# Designing a nanobody against a histidine kinase

The target is a histidine kinase from Alphaproteobacteria, possibly a single domain of it. The site is largely helical and mixes acidic and hydrophobic side chains.

Target sequence: MIDWARIAELQQDIGAEDFAELTALFLEEVEGVLDTLSDTARPEALAEQFHFLKGSALNIGFRRLAELCALAEHVAISGQPCGAPIARLRKAYAESKALFLSSEGRRALAG

Starting nanobody: QVQLVESGGGLVQPGGSLRLSCAASGFTFSSYVMSWVRQAPGEGFEWVSSISRRGRTLDGDSAKGRFTTSRDDAKNTLYLQMSNLQPEDTGVYYCATGVAGRGVLNLYSWGQGTQVTVSS

Computed backbone of the complex, before any changes:
Amino acid sequence: MIDWARIAELQQDIGAEDFAELTALFLEEVEGVLDTLSDTARPEALAEQFHFLKGSALNIGFRRLAELCALAEHVAISGQPCGAPIARLRKAYAESKALFLSSEGRRALAG
Amino acid sequence: QVQLVESGGGLVQPGGSLRLSCAASGFTFSSYVMSWVRQAPGEGFEWVSSISRRGRTLDGDSAKGRFTTSRDDAKNTLYLQMSNLQPEDTGVYYCATGVAGRGVLNLYSWGQGTQVTVSS
């Protein structure tokens, strides 16, 4: 799900003025990498992408996405097919983004 | 396999300008947020700027009003145009993949850096 405490910590560290821009950068980063994922890519390239996504997800507090990225990285390192892991990552991102942008999510940050 | 190579550094007088370049290879450059960071002698890393894959920038305090970050995805190259340089801008400038900001460094692949020296 989402680590709202991490998101609040980030906002405090960078200030409210820059918070919206920085989070937009993280979302663009995750979306860009998700758009490049292919289940026919080399296992090493996929593992590297999953590892990078995990870091970005942790920074923006997308805890569930980060967990799935760790699992997907393991699948790729093991040489197993990554189509289902990729599909799960995309779904989890969409759900996390929707919650992050919702009025419910905005109230959690304000509280 | 990811490779980032900075260039364009050098010695410049106060008030001068430099354009730094970062040549990227080994990954899909157009899909990544890119950042510039710098390190003055004996100090930690300072975030300079970040640029989204669509060209939107977030600038650190040192860059606002003086430095412009851009990218050319057709050439896999990140740029930092620096103007009105001052002695406190002296340091090694690195390009990196990932997002940085005030108090946040989420950077994975780094270049070797290019030296910028501002001295009269």
């Amino acid at each position: 799900m989402i680590d709202w405490a991490r998101i609040a910590e980030l906002q405090q560290d960078i200030g409210a003025e820059d918070f919206a821009e920085l989070t937009a950068l993280f979302l663009e980063e995750v979306e860009g990498v998700l758009d490049t994922l292919s289940d026919t890519a080399r296992p090493e390239a996929l593992a590297e992408q999953f590892h990078f996504l995990k870091g970005s997800a942790l920074n923006i507090g997308f805890r569930r996405l980060a967990e799935l990225c760790a699992l997907a990285e393991h699948v790729a390192i093991s040489g197993q097919p990554c189509g289902a892991p990729i599909a799960r990552l995309r779904k989890a991102y969409a759900e996390s983004k929707a919650l992050f942008l919702s009025s419910e999510g905005r109230r959690a940050l304000a509280g | 396999q990811v490779q980032l190579v900075e260039s364009g550094g050098g010695l410049v007088q106060p008030g001068g300008s430099l354009r730094l370049s970062c040549a990227a290879s080994g990954f899909t450059f157009s899909s990544y947020v890119m950042s510039w960071v710098r390190q003055a002698p004996g100090e930690g890393f300072e975030w300079v700027s970040s640029i989204s894959r669509r060209g939107r920038t977030l600038d650190g305090d040192s860059a606002k009003g003086r430095f412009t970050t851009s990218r050319d995805d057709a050439k896999n190259t990140l740029y930092l145009q620096m103007s009105n340089l001052q002695p406190e801008d002296t340091g090694v400038y690195y390009c990196a993949t990932g997002v940085a900001g005030r108090g946040v460094l989420n950077l994975y692949s780094w270049g070797q850096g290019t030296q910028v020296t501002v001295s009269s």

All structures and outcomes here are predictions from a structural model, unverified by experiment. Residues are numbered sequentially along each chain, without an antibody numbering scheme. Each step makes substitutions in the nanobody and is compared with the baseline, the best design so far.

## CDR1 and its neighboring loops

Q: What do S31K in CDR1 and R56N in CDR2 do?

A: Predicted binding is essentially unchanged, and the baseline stays. Ser31 rests against target Gly32, whereas Lys31 reaches target Asp35 and Thr36, forming a salt bridge with the aspartate. Position 56 only grazes the target with either side chain. The new charge pair brings no net benefit in this combination.

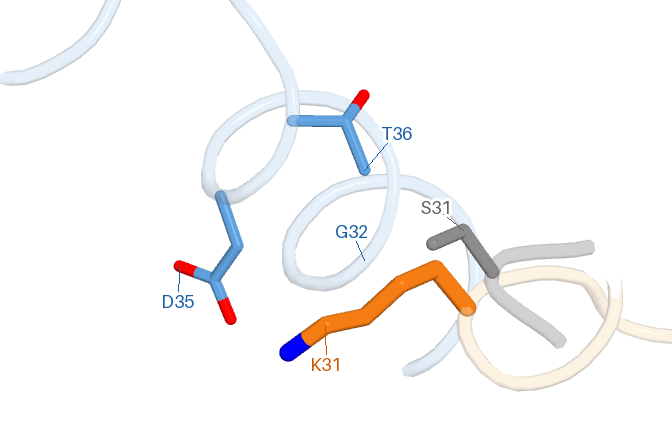
S31K beside target Gly32, Asp35 and Thr36, with the old side chain gray, the new one orange and target residues blue. Each close-up shows one of several predicted models, with close polar atoms joined by dashes; only those that persist from model to model count as bonds in the text.

Q: How does the design fare with R53W in CDR2 and G98K in CDR3?

A: It is far less likely to bind, by the model, and the pair is dropped. In the baseline, Arg53 lies against target Glu28 and Gly32 and hydrogen-bonds to the Glu28 backbone, while Gly98 sits at the edge of target Glu29 and Phe52. The variant has no reliable placement. Losing the arginine or crowding the glycine's space could each be responsible.

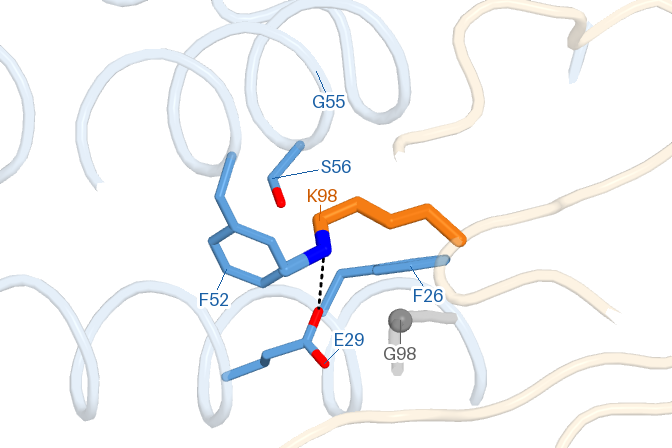
G98K with target Phe26, Glu29, Phe52, Gly55 and Ser56.

Q: What follows from Y32K in CDR1 with R54I in CDR2?

A: A large predicted loss, so neither is kept. Tyr32 lies against target Val33 and Phe52, while Arg54 only brushes target Glu28. The model cannot dock the variant convincingly. Lysine is plausibly a poor replacement for a ring between hydrophobic residues, though R54I may contribute.

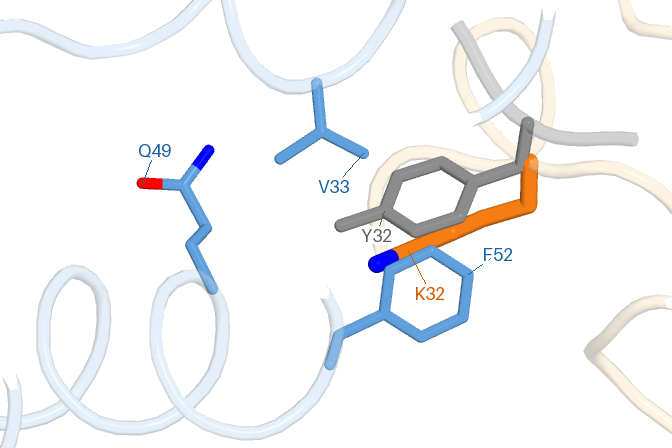
Y32K with target Val33, Gln49 and Phe52.

## CDR3 and the hydrophobic patch

Q: What is the effect of I51N in CDR2 and V99I in CDR3?

A: Predicted affinity is lower, and the baseline stands. Val99 nestles among target Leu22, Leu25, Phe26 and Glu29, while Ile51 hardly meets the target. The variant's position is uncertain. Isoleucine may overfill a snug space, or the polar Asn51 may unsettle the nanobody's own packing.

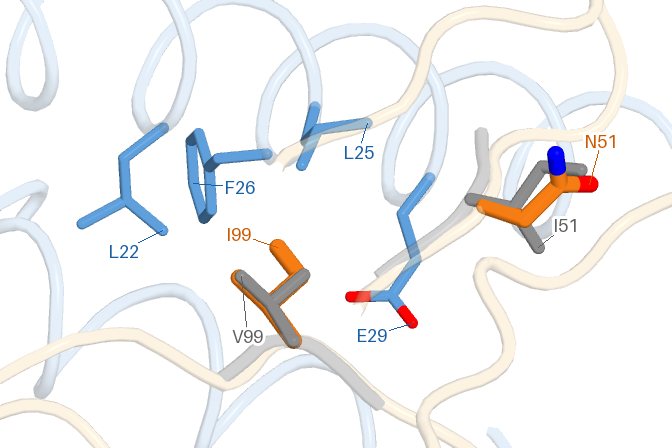
V99I and I51N with target Leu22, Leu25, Phe26 and Glu29.

Q: How does S52N in CDR2 combine with Y108S in CDR3?

A: The pair is predicted to be tolerated, without displacing the baseline. Tyr108 contacts target Phe52 and Gly55 and hydrogen-bonds to the backbone of target Ser56; Ser108 keeps only the Phe52 contact. Asn52 gains a hydrogen bond to target Glu28, and the nanobody's Arg54 forms a salt bridge there. These gains may offset the missing ring.

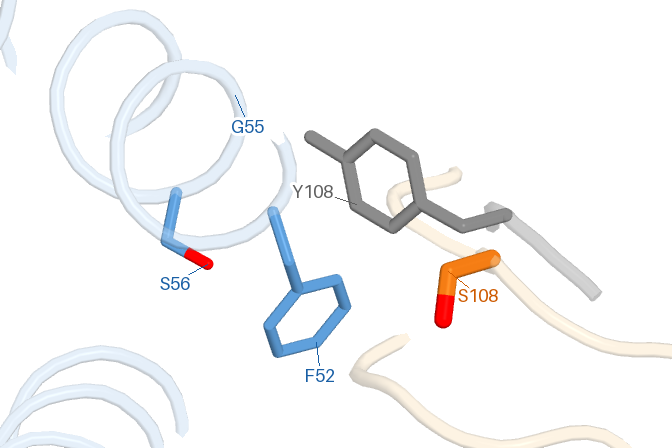
Y108S with target Phe52, Gly55 and Ser56.

Q: What happens with S31D in CDR1 and G98P in CDR3?

A: Predicted binding is sharply reduced, and both are discarded. No dependable complex emerges, so the fate of Ser31's contact with target Gly32 is unknown. Aspartate brings negative charge toward an acidic surface, and proline restricts a backbone that glycine leaves flexible. Either could matter.

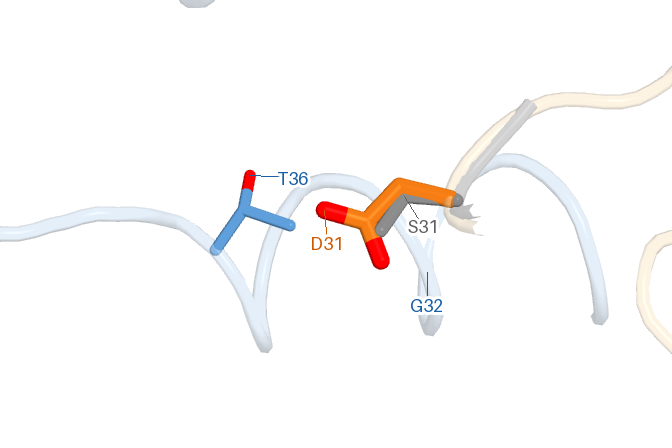
S31D, with the variant laid onto the earlier design's pose, beside target Gly32 and Thr36.

Q: What do G101F and Y108M, both in CDR3, do?

A: They give a predicted gain and become part of the baseline. Gly101 scarcely reaches target Leu22, but Phe101 presses against it and target Ile14. Met108 keeps the contact with target Phe52 and adds Glu48, giving up tyrosine's hydrogen bond. The nanobody's Asn106 also shifts from target Phe26 toward Phe52. Covering more hydrophobic surface is a likely explanation, though the credit is shared.

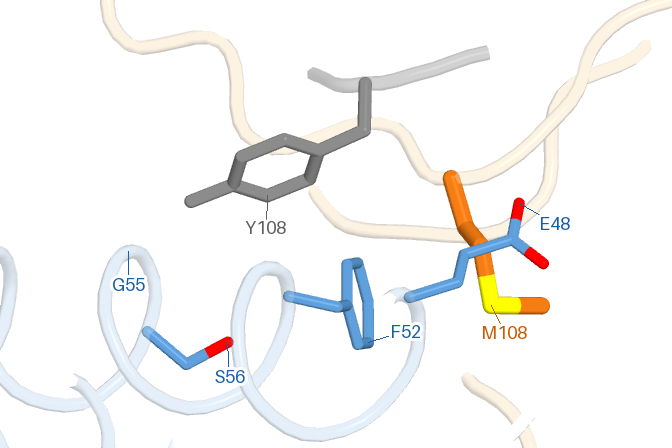
Y108M with target Glu48, Phe52, Gly55 and Ser56.

## Around target Glu28, Glu29 and Ser56

Q: How does the new baseline respond to V33D in CDR1 and N106E in CDR3?

A: Predicted affinity is lower, so both are set aside. The nanobody's Val33 lies on target Leu25 and Glu29. Asp33 hydrogen-bonds to the Glu29 backbone, but loses Leu25 and puts its charge close to target Glu28 and Glu29. Asn106 hydrogen-bonds to target Ser56 and the Phe52 backbone, whereas Glu106 makes only glancing contact. Repulsion and lost bonds probably outweigh a new salt bridge from the nanobody's Arg56 to target Glu21.

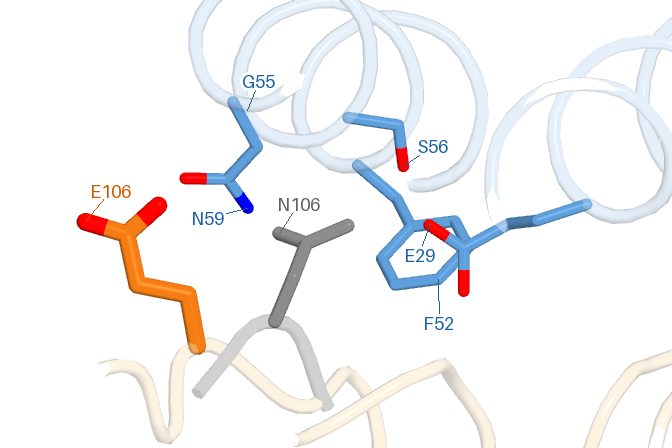
N106E with target Glu29, Phe52, Gly55, Ser56 and Asn59.

Q: What comes of S50F and R53K, both in CDR2?

A: They are predicted to be severely damaging and are not retained. Ser50 only skims target Leu25, and Arg53 hydrogen-bonds to the backbone of target Glu28. The model finds no trustworthy arrangement for the variant. Lysine keeps the charge but lacks arginine's broad hydrogen-bonding group, and phenylalanine may simply be too large.

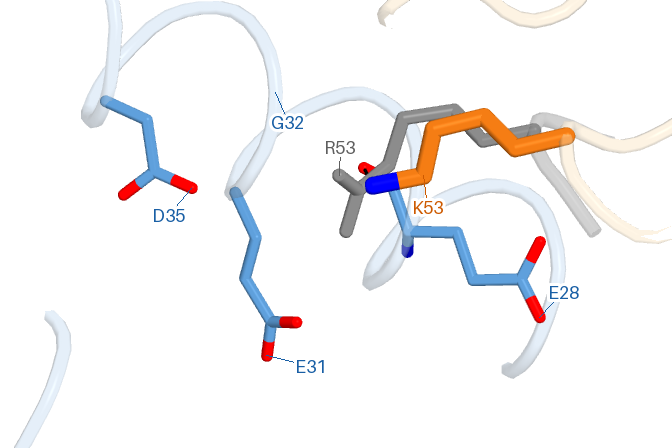
R53K with target Glu28, Glu31, Gly32 and Asp35.

Q: What about T57M in CDR2 with N106L in CDR3?

A: The result is a large predicted loss, leaving the baseline in place. Thr57 is peripheral, near target Glu21. Leucine is close to asparagine in size, but its side chain cannot make Asn106's hydrogen bonds around target Phe52 and Ser56. That is a reasonable suspect, although the variant yields no clear structure of the complex to inspect.

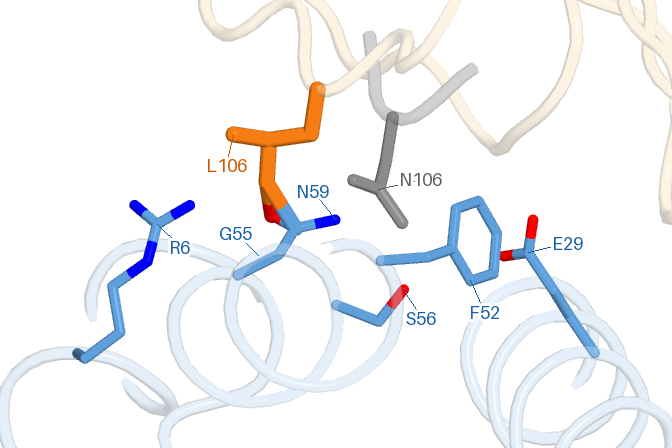
N106L with target Arg6, Glu29, Phe52, Gly55, Ser56 and Asn59.

Q: How do V33M in CDR1 and S52I in CDR2 fare?

A: By the model, the design is much less likely to bind, and the pair is rejected. The docking becomes unreliable. Methionine may not fit where valine meets target Leu25 and Glu29, and isoleucine cannot supply the hydrogen bond that Ser52 makes to target Glu28 in this baseline.

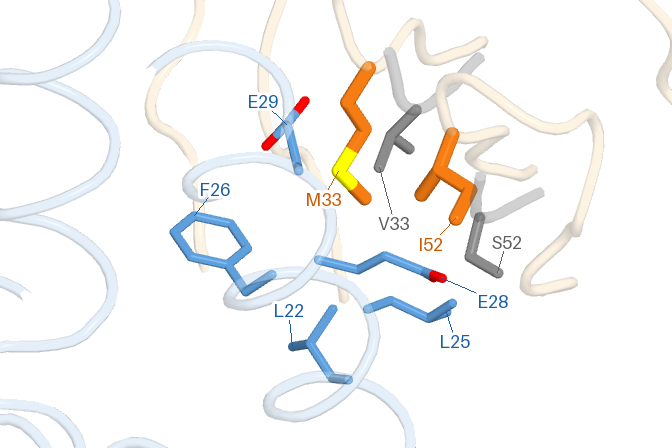
V33M and S52I with target Leu22, Leu25, Phe26, Glu28 and Glu29.

## CDR2 along the acidic helix

Q: What does L58M in CDR2 do on its own?

A: Predicted binding is about the same, so Leu58 stays. Methionine keeps leucine's contacts with target Glu21 and Leu22 and extends to Asp18. The position appears to accept a longer, flexible side chain without rewarding it.

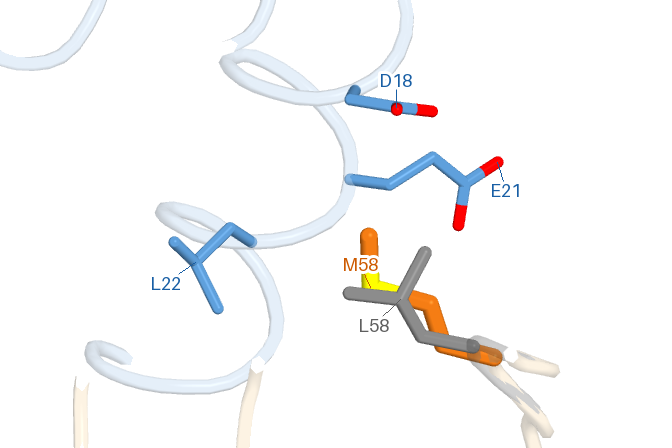
L58M with target Asp18, Glu21 and Leu22.

Q: What is the effect of S52T and R54G, both in CDR2?

A: They are predicted to be advantageous and are carried forward. Thr52 rests against target Glu28 in place of serine's hydrogen bond, and Gly54 gives up arginine's salt bridge to the same residue. Elsewhere, the nanobody's Arg56 pairs with target Glu21, Phe101 moves from target Ile14 to Glu21 and Leu25, and Asn106 leaves target Phe52. The local losses do not explain the gain, which may come from this wider resettling.

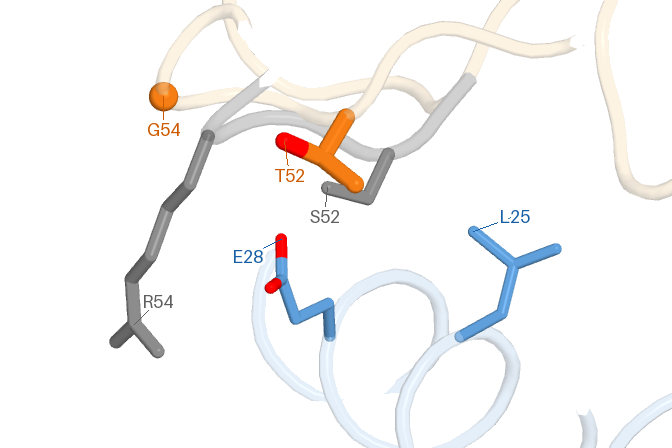
S52T and R54G with target Leu25 and Glu28.

## Near target Thr36 and Phe52

Q: What does T97F, at the base of CDR3, do alone?

A: Predicted affinity is much lower, and Thr97 remains. Phe97 makes a contact with target Phe52 that threonine only approaches, but CDR1 rearranges. Thr28 loses target Thr36, Ser31 loses target Gly32, and Tyr32 switches its hydrogen bond from target Gln49 to Thr36. The added ring seems to cost more in displaced neighbors than it earns.

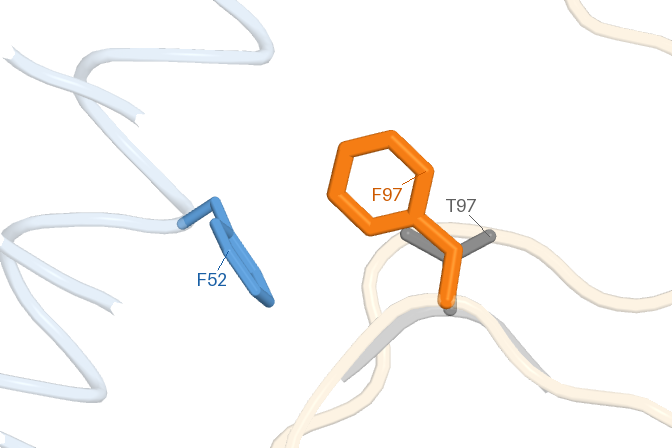
T97F with target Phe52.

Q: How do T28L in CDR1 and L58R in CDR2 fare together?

A: Predicted binding is little changed, and the baseline holds. Leu28 touches target Thr36 just as threonine does. Arg58 forms a salt bridge with target Glu21 and contacts Leu25, but the nanobody's Arg56 loses its bridge to Glu21 and its Val33 loses Leu25. The contacts appear to be merely exchanged.

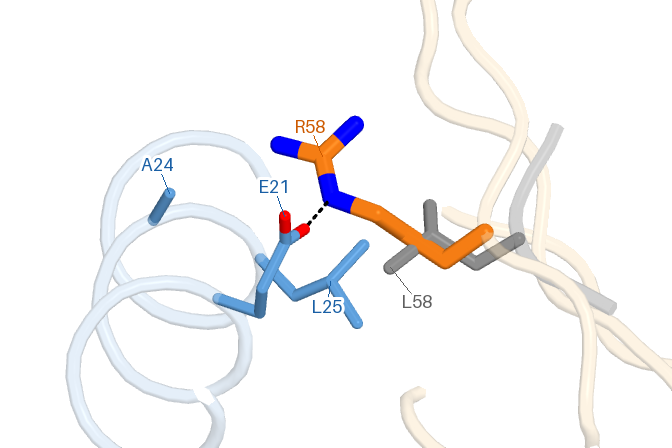
L58R with target Glu21, Ala24 and Leu25.

Q: What follows from G98S and N106Q, both in CDR3?

A: Predicted binding is greatly reduced, so neither is adopted. Asn106 in this baseline contacts target Phe26 and Gly55 and hydrogen-bonds to Ser56, while Gly98 lies near target Glu29 and Phe52. The variant cannot be placed with confidence. Each substitution adds only a little bulk, suggesting that at least one of these positions has strict geometry.

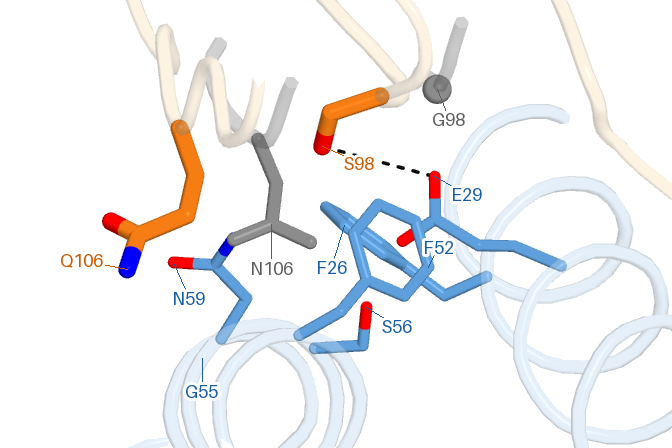
N106Q and G98S with target Phe26, Glu29, Phe52, Gly55, Ser56 and Asn59.

Q: What does S31G in CDR1 do by itself?

A: Predicted binding is improved, and the substitution is kept. Ser31 rests on target Gly32, whereas Gly31 makes a backbone-to-backbone hydrogen bond with target Val33. Removing the side chain probably lets the loop settle closer to the helix.

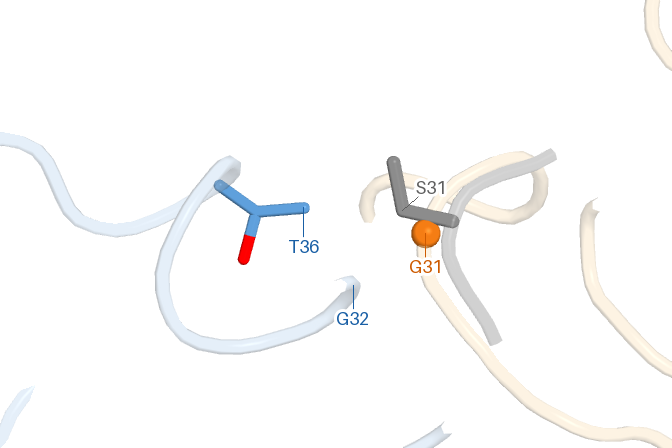
S31G with target Gly32 and Thr36.

## What this target wants from a binder

The best design carries S31G, S52T, R54G, G101F and Y108M. Its modelled interface is confident, and it is predicted to be far more likely to bind than the starting nanobody.

Final nanobody: QVQLVESGGGLVQPGGSLRLSCAASGFTFSGYVMSWVRQAPGEGFEWVSSITRGGRTLDGDSAKGRFTTSRDDAKNTLYLQMSNLQPEDTGVYYCATGVAFRGVLNLMSWGQGTQVTVSS

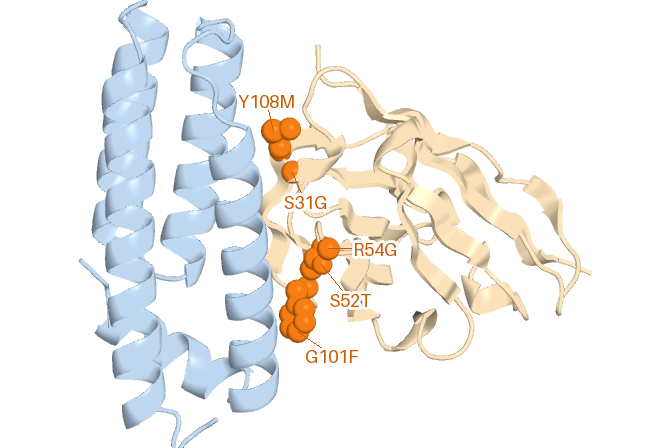
The whole final complex, with the target pale blue, the nanobody pale orange and side chains that differ from the start as orange spheres.

The predictions favor hydrophobic cover for target Leu22, Leu25 and Phe26, supplied by the nanobody's Val33, Val99, Phe101 and Val104. Target Phe52 is met by Tyr32 and Met108, although serine at 108 is tolerated alongside S52N.

Around this core, they favor positive and hydrogen-bonding side chains. In the final model, the nanobody's Arg102 pairs with target Asp18, Arg56 with Glu21 and Glu28, and Arg53 with Asp35. Thr52 hydrogen-bonds to target Glu28, and Asn106 to target Ser56. Glycine suits nanobody position 31, and also 54 when paired with Thr52, while positions 28 and 58 appear permissive.

The predictions disfavor a bulky ring at nanobody position 97 and added negative charge facing the acidic helix. Every variant replacing the nanobody's Val33, Arg53, Gly98 or Asn106 is a predicted loss, although each carries a second substitution that may share the blame. An extra contact or salt bridge is not enough by itself: the model favors designs whose loops fit the surface together.